Target, the cyclic nucleotide-binding domain protein from Bacteriovorax sp. Seq25_V (the sequence may be one domain of it): MTFDIEDNTLHQLRERGEHITYTATSNLFYEGQIPVVAYLVISGNIHLTKNKKIKKTIGSGCLLGVKELLNNQPVNYSAVIMPGSDICFLSRSDFNEIIENEDDLSDKISQLLAI
Starting binder, a minibinder of 80 residues: MKEEKVKKLAKDFEKKHGVFVIVTVRLTPKGRLLVTVKIRLKSSTKPFPSEAFIVELDEDYVSPVYSVLKNGYAYALRNQ

The binding site on the target combines a charged patch with a more hydrophobic, aromatic one. Target residues E15, R16, E18, S91 and D94 supply most of the charge and polarity at one side. Target residues I20, L28, F29, V36, V37, Y39 and F89 offer nonpolar surface, and the loop around Y30, G32 and Q33 adds an exposed aromatic ring with polar neighbours. The target's K52 lies at the edge.

The starting binder meets this site with three strands, the loop before the second strand, and its second helix. Binder residues T28, K30 and R32 face the charged patch around the target's E18, and L34 covers I20. On the third strand, P49 lies against N27, E51 against L28 with a hydrogen bond to Q33, and A52, F53 and I54 reach F89, V36 and E18. From the second helix, N71 and Y75 both contact Y30, while N79 rests on K52.

Every structure and every statement about binding here comes from computation; nothing has been tested in the laboratory. Each candidate alters the reference, meaning the best design so far, which at the outset is the starting binder.

The first candidate carries Y75V, on the second helix. In the reference, Y75 lays its aromatic ring against the target's Y30. Predicted affinity decreases sharply, and the reference stays. The model no longer places the binder with confidence, so no contacts can be read for V75. Valine is much smaller and has no ring, which probably leaves the target's Y30 poorly covered.

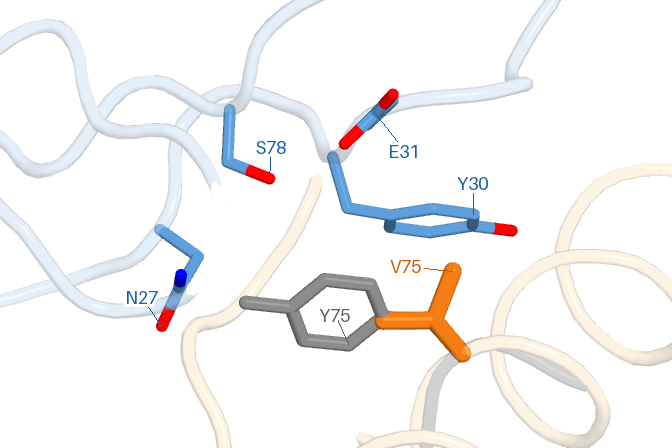
Y75V near target residues N27, Y30, E31 and S78, with the old side chain in gray, the new one in orange and the target in blue, the variant being laid onto the earlier design's pose. Dashes in these pictures mark polar contacts in a single prediction; some don't hold up in repeat predictions, and the text doesn't count them.

The next candidate tests R32N, on the second strand. R32 is the most heavily engaged residue in the charged patch: it forms salt bridges with the target's E18 and D94, lies against E18, and hydrogen-bonds to the backbone of R16. The result is a predicted loss, and the reference is kept. N32 makes only a faint contact with E18. Asparagine is shorter and uncharged, so it probably cannot replace the arginine's pairing with two acidic residues.

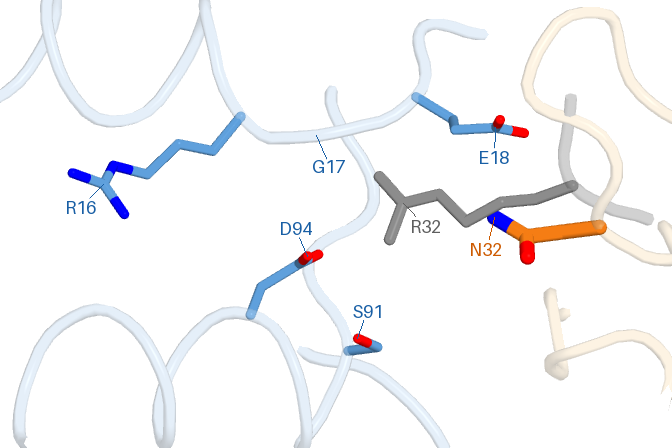
R32N beside target residues R16, G17, E18, S91 and D94.

R78L changes a residue near the end of the second helix. R78 has only a marginal contact with the target's E31. Predicted affinity decreases all the same, and the design is not carried forward. The binder's backbone at L78 now hydrogen-bonds to the target's K52, a contact that does not explain the decline. One possible factor is the loss of a positive charge close to the acidic E31.

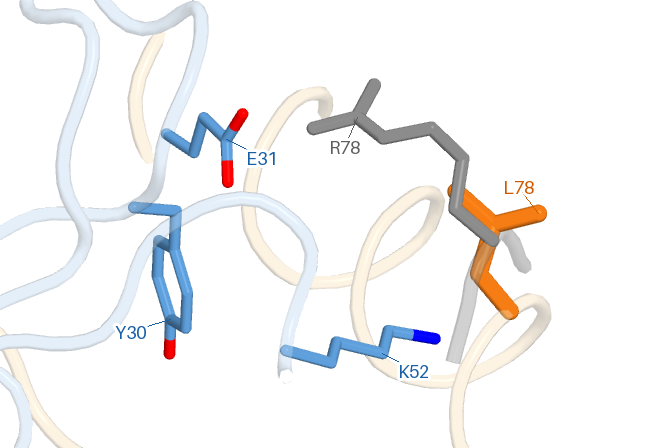
R78L near target residues Y30, E31 and K52.

R32K returns to the second strand and the same arginine, with its salt bridges to the target's E18 and D94 and its hydrogen bond to the backbone of R16. Lysine retains the positive charge. Predicted affinity again decreases, and the reference is unchanged. The model gives no reliable placement for this candidate, so the contacts of K32 are unknown. Together with R32N, the result suggests that positive charge alone is not enough here; arginine's larger group, able to form more hydrogen bonds, may matter as well.

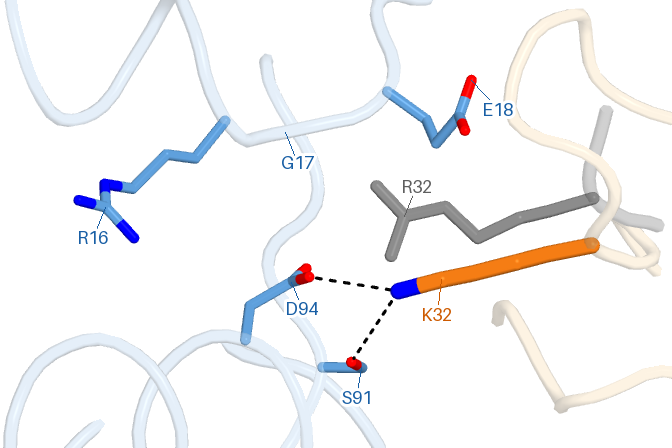
R32K beside target residues R16, G17, E18, S91 and D94.

K30V falls in the loop leading into the second strand. K30 hydrogen-bonds to the backbone of the target's E15 and lies against G17 and E18. The substitution brings a large predicted loss, and the reference remains in place. Again the model fails to settle on a trustworthy position for the binder. Valine has neither a charge to set near E18 nor a side-chain group that can hydrogen-bond, which is a likely reason for the drop.

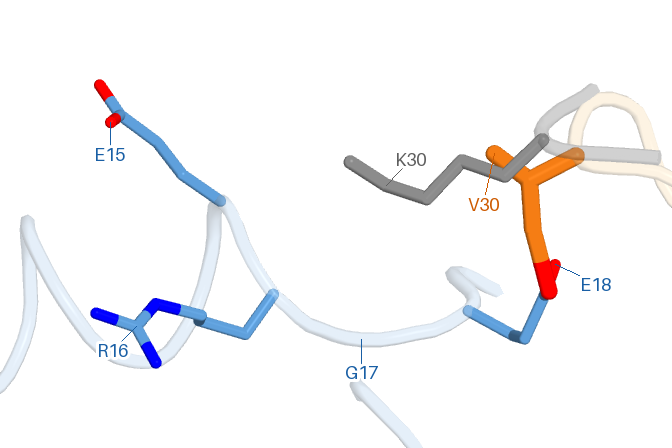
K30V near target residues E15, R16, G17 and E18.

With F53M, the change moves to the middle of the third strand, where F53 covers the target's V36. A predicted loss follows, and the candidate is set aside. M53 still rests on V36, but elsewhere the binder's N71 loses its contact with the target's Y30. Methionine is nonpolar too, so hydrophobic character by itself does not seem sufficient; the aromatic ring may be what is missed.

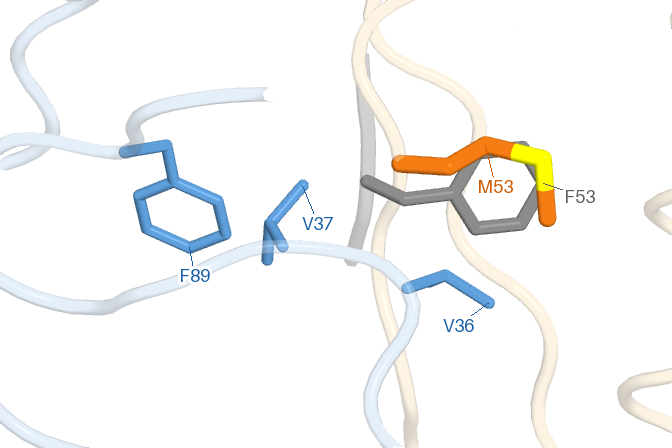
F53M near target residues V36, V37 and F89.

F48T is a substitution just before the third strand, in a loop. F48 has no lasting contact with the target. Predicted affinity nevertheless falls by a large margin, so the reference does not change. The model also loses confidence in where the binder sits. Since there was no target contact to lose, the cause may lie within the binder: replacing a large aromatic side chain with a small polar one could weaken its own packing.

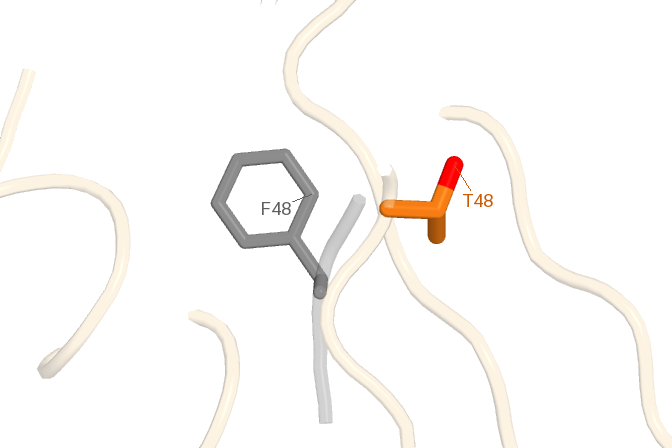
F48T in the loop before the third strand, with no target residue close enough to be drawn.

N79Y lies almost at the end of the chain, on the second helix, where N79 rests against the target's K52. This candidate shows a predicted loss and does not replace the reference. Yet Y79 makes more contacts than N79 did: it lies against the target's N51 and K52, hydrogen-bonds to both the side chain and the backbone of N51, and its own backbone hydrogen-bonds to K52. The contacts therefore do not explain the outcome, and they show that a longer contact list need not mean a better prediction.

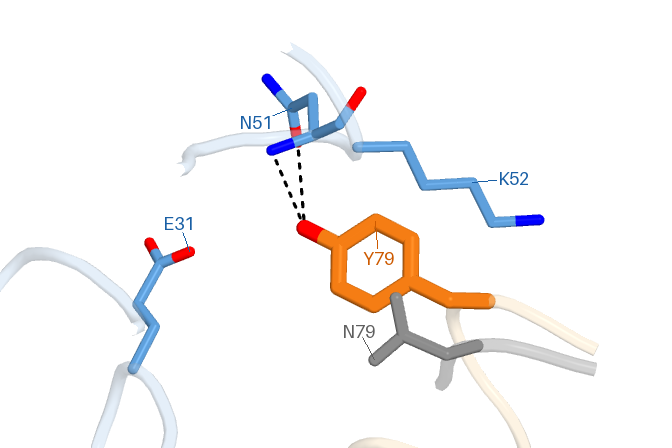
N79Y near target residues E31, N51 and K52.

N71Y also sits on the second helix, nearer its start. In the reference, N71 touches the target's Y30 and nothing else. Predicted affinity increases by a wide margin, and this design becomes the new reference. Y71 covers Y30, G32 and Q33 and hydrogen-bonds to the backbone of G32. The binder's S50 gains a backbone hydrogen bond to Y30, while N79 gives up its contact with K52. Tyrosine offers both a broad aromatic surface and a hydroxyl group, a plausible match for a loop that presents an aromatic ring among polar groups.

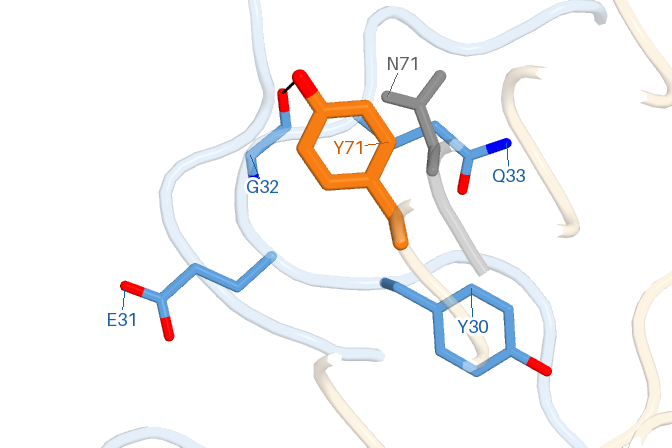
N71Y near target residues Y30, E31, G32 and Q33.

The next candidate adds P49S to the new reference. P49 opens the third strand, and in this reference it lies against the target's Y30. Predicted affinity is essentially unchanged, and the reference stands. S49 keeps the contact with Y30. Proline's particular shape and nonpolar surface therefore appear dispensable at this position.

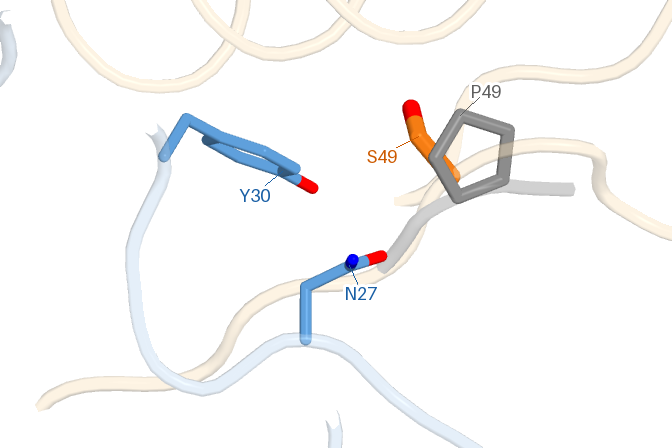
P49S near target residues N27 and Y30.

R32Y puts an aromatic residue into the charged patch. In the current reference, R32 has its salt bridges to the target's E18 and D94, its contact with E18 and its hydrogen bond to the backbone of R16, plus a further hydrogen bond to S91. A large predicted loss results, and the candidate is dropped. Y32 keeps only a hydrogen bond to D94. Nearby, the binder's K30 gains a backbone hydrogen bond to E18 but loses its side-chain hydrogen bond to the backbone of R16. Tyrosine has size and a polar group but no positive charge, which probably suits two acidic neighbours poorly.

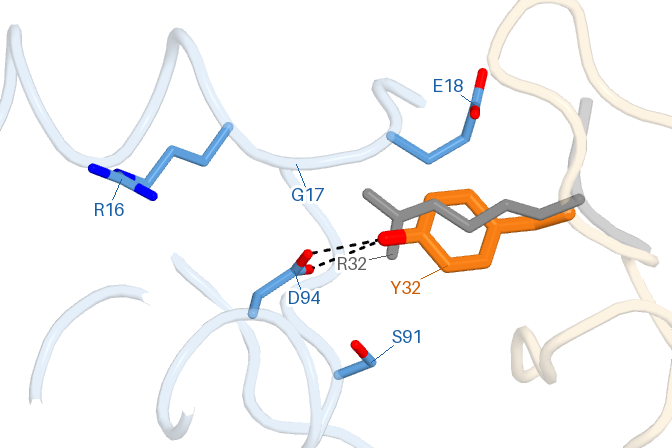
R32Y beside target residues R16, G17, E18, S91 and D94.

K30I revisits the loop before the second strand. Here K30 hydrogen-bonds to the backbone of the target's E15, R16 and G17 and lies against E18. Predicted affinity decreases, leaving the reference as it was. I30 still touches E18, but all three of those hydrogen bonds are gone. The binder's R32 also loses its packing against E18, S50 its backbone hydrogen bond to Y30, and E51 its contact with Y30. As with valine, a nonpolar side chain cannot supply the hydrogen bonds that lysine makes, a likely part of the decline.

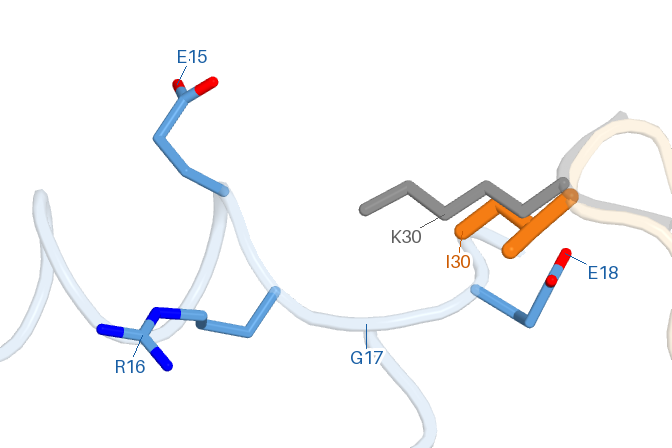
K30I near target residues E15, R16, G17 and E18.

P49K takes up the first position of the third strand once more, where P49 lies against the target's Y30. This time there is a predicted gain, and the candidate becomes the reference. K49 contacts Y30 just as proline did, and the backbone of the binder's K30 gains a hydrogen bond to E18. These contacts account for the gain only in part. Because serine at this position makes no real difference, removing proline is probably not the whole story; lysine's length or charge may contribute.

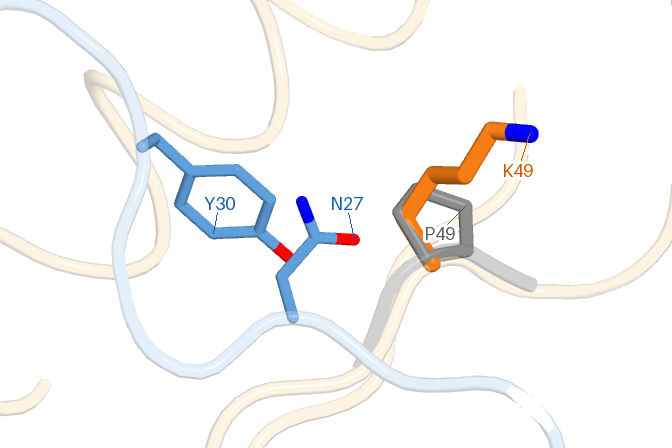
P49K near target residues N27 and Y30.

E56A affects the loop after the third strand, where E56 makes slight contact with the target's S91 and S93. The prediction is nearly identical to the reference, which is retained. A56 makes no lasting contact with the target, and the backbone hydrogen bond from the binder's K30 to E18 disappears. The glutamate's contacts were faint to begin with, so losing its charge and length probably costs little.

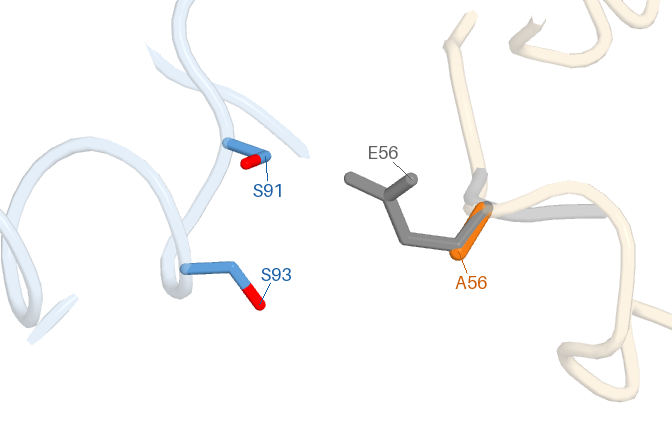
E56A near target residues S91 and S93.

R26K concerns the first strand, where R26 only grazes the target's I20. No meaningful difference in predicted affinity appears, and the reference holds. K26 has no lasting contact with the target. The swap preserves the positive charge and gives up only a marginal contact, which fits the flat result.

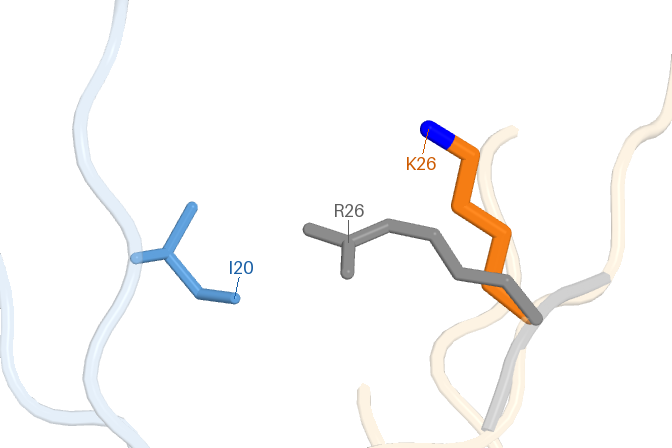
R26K near target residue I20.

R78K goes back to the second helix. In this reference, R78 has light contacts with the target's E31, K52 and S78. Predicted affinity holds level, and the substitution is not adopted. K78 still makes light contact with E31 and K52. Unlike leucine, lysine keeps a positive charge near E31, which may be why it is tolerated, although leucine was tried in an earlier reference.

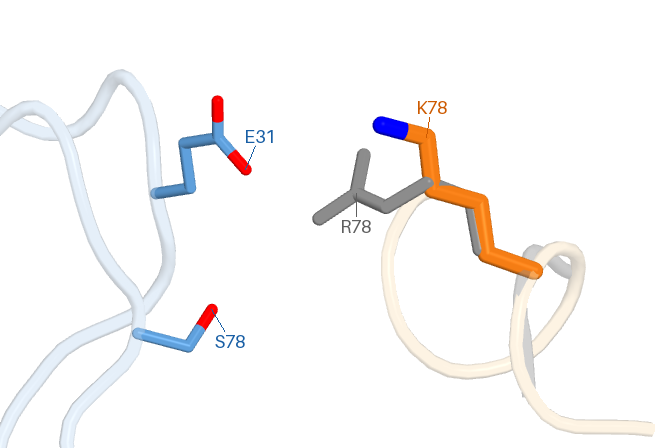
R78K near target residues E31 and S78.

E51R reverses a charge on the third strand. E51 lies against the target's L28 and Y30 and hydrogen-bonds to Q33. Predicted affinity drops steeply, and the reference is kept. At the position itself, little seems lost: R51 retains the hydrogen bond to Q33, touches L28, F29 and Y30, and hydrogen-bonds to the backbone of L28. The losses lie elsewhere. The binder's K30 no longer hydrogen-bonds to the backbone of R16 and G17, though it now lies against G17, and R32 loses its hydrogen bond to S91. The larger, oppositely charged side chain may disturb how the binder sits, but the contacts do not settle the cause.

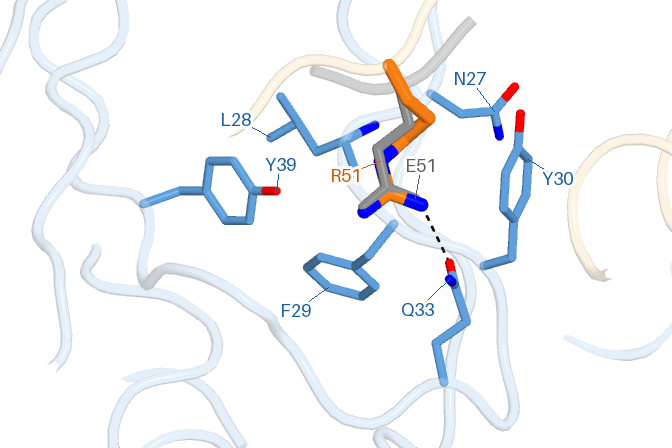
E51R near target residues N27, L28, F29, Y30, Q33 and Y39.

The best design overall is the starting binder with N71Y + P49K, and its predicted affinity is far higher than that of the start: MKEEKVKKLAKDFEKKHGVFVIVTVRLTPKGRLLVTVKIRLKSSTKPFKSEAFIVELDEDYVSPVYSVLKYGYAYALRNQ

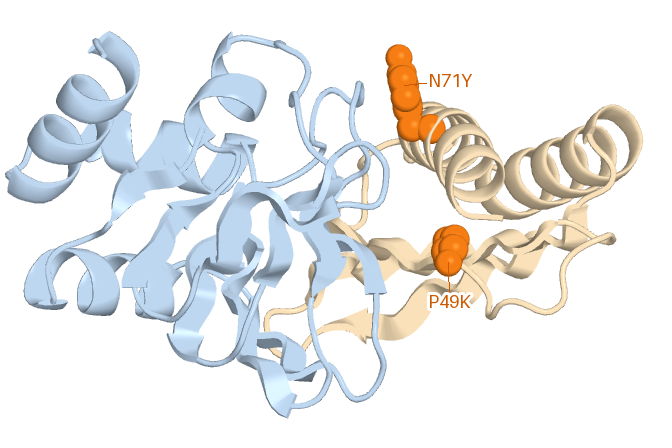
The whole final complex, with the target in pale blue, the binder in pale orange, and the side chains that differ from the start, Y71 and K49, as orange spheres.

For this target, the predictions favor a binder that serves both halves of the site. At the charged patch, positions 30 and 32 carry the load. Position 30 calls for lysine, which hydrogen-bonds to the backbone of the target's E15, R16 and G17; valine and isoleucine both fare worse. Position 32 calls for arginine, facing E18 and D94. Asparagine, tyrosine and even lysine are predicted to be weaker there, so neither polarity nor positive charge alone seems to be enough.

Around the target's Y30, the predictions favor aromatic side chains on the second helix. Tyrosine at 71 brings the largest gain, and tyrosine at 75 should not be cut down to valine. Adding a tyrosine is no general rule, however: at position 79, tested before the change at 71, it is predicted to hurt despite its extra contacts. Lysine at 49 is favored over proline, whereas serine is merely neutral.

On the third strand, phenylalanine at 53 is preferred to methionine against V36, and glutamate at 51 should not become arginine. Phenylalanine at 48 also deserves to stay, even though it does not touch the target. L34, A52 and I54 cover nonpolar target surface in the final model, but no substitution tests them. The edge is more forgiving: position 26 accepts lysine, position 56 accepts alanine, and position 78 appears to accept lysine but not leucine.

What to avoid, then, is placing nonpolar or uncharged side chains opposite the acidic patch, shrinking the aromatic residues, or judging a substitution by its number of contacts alone.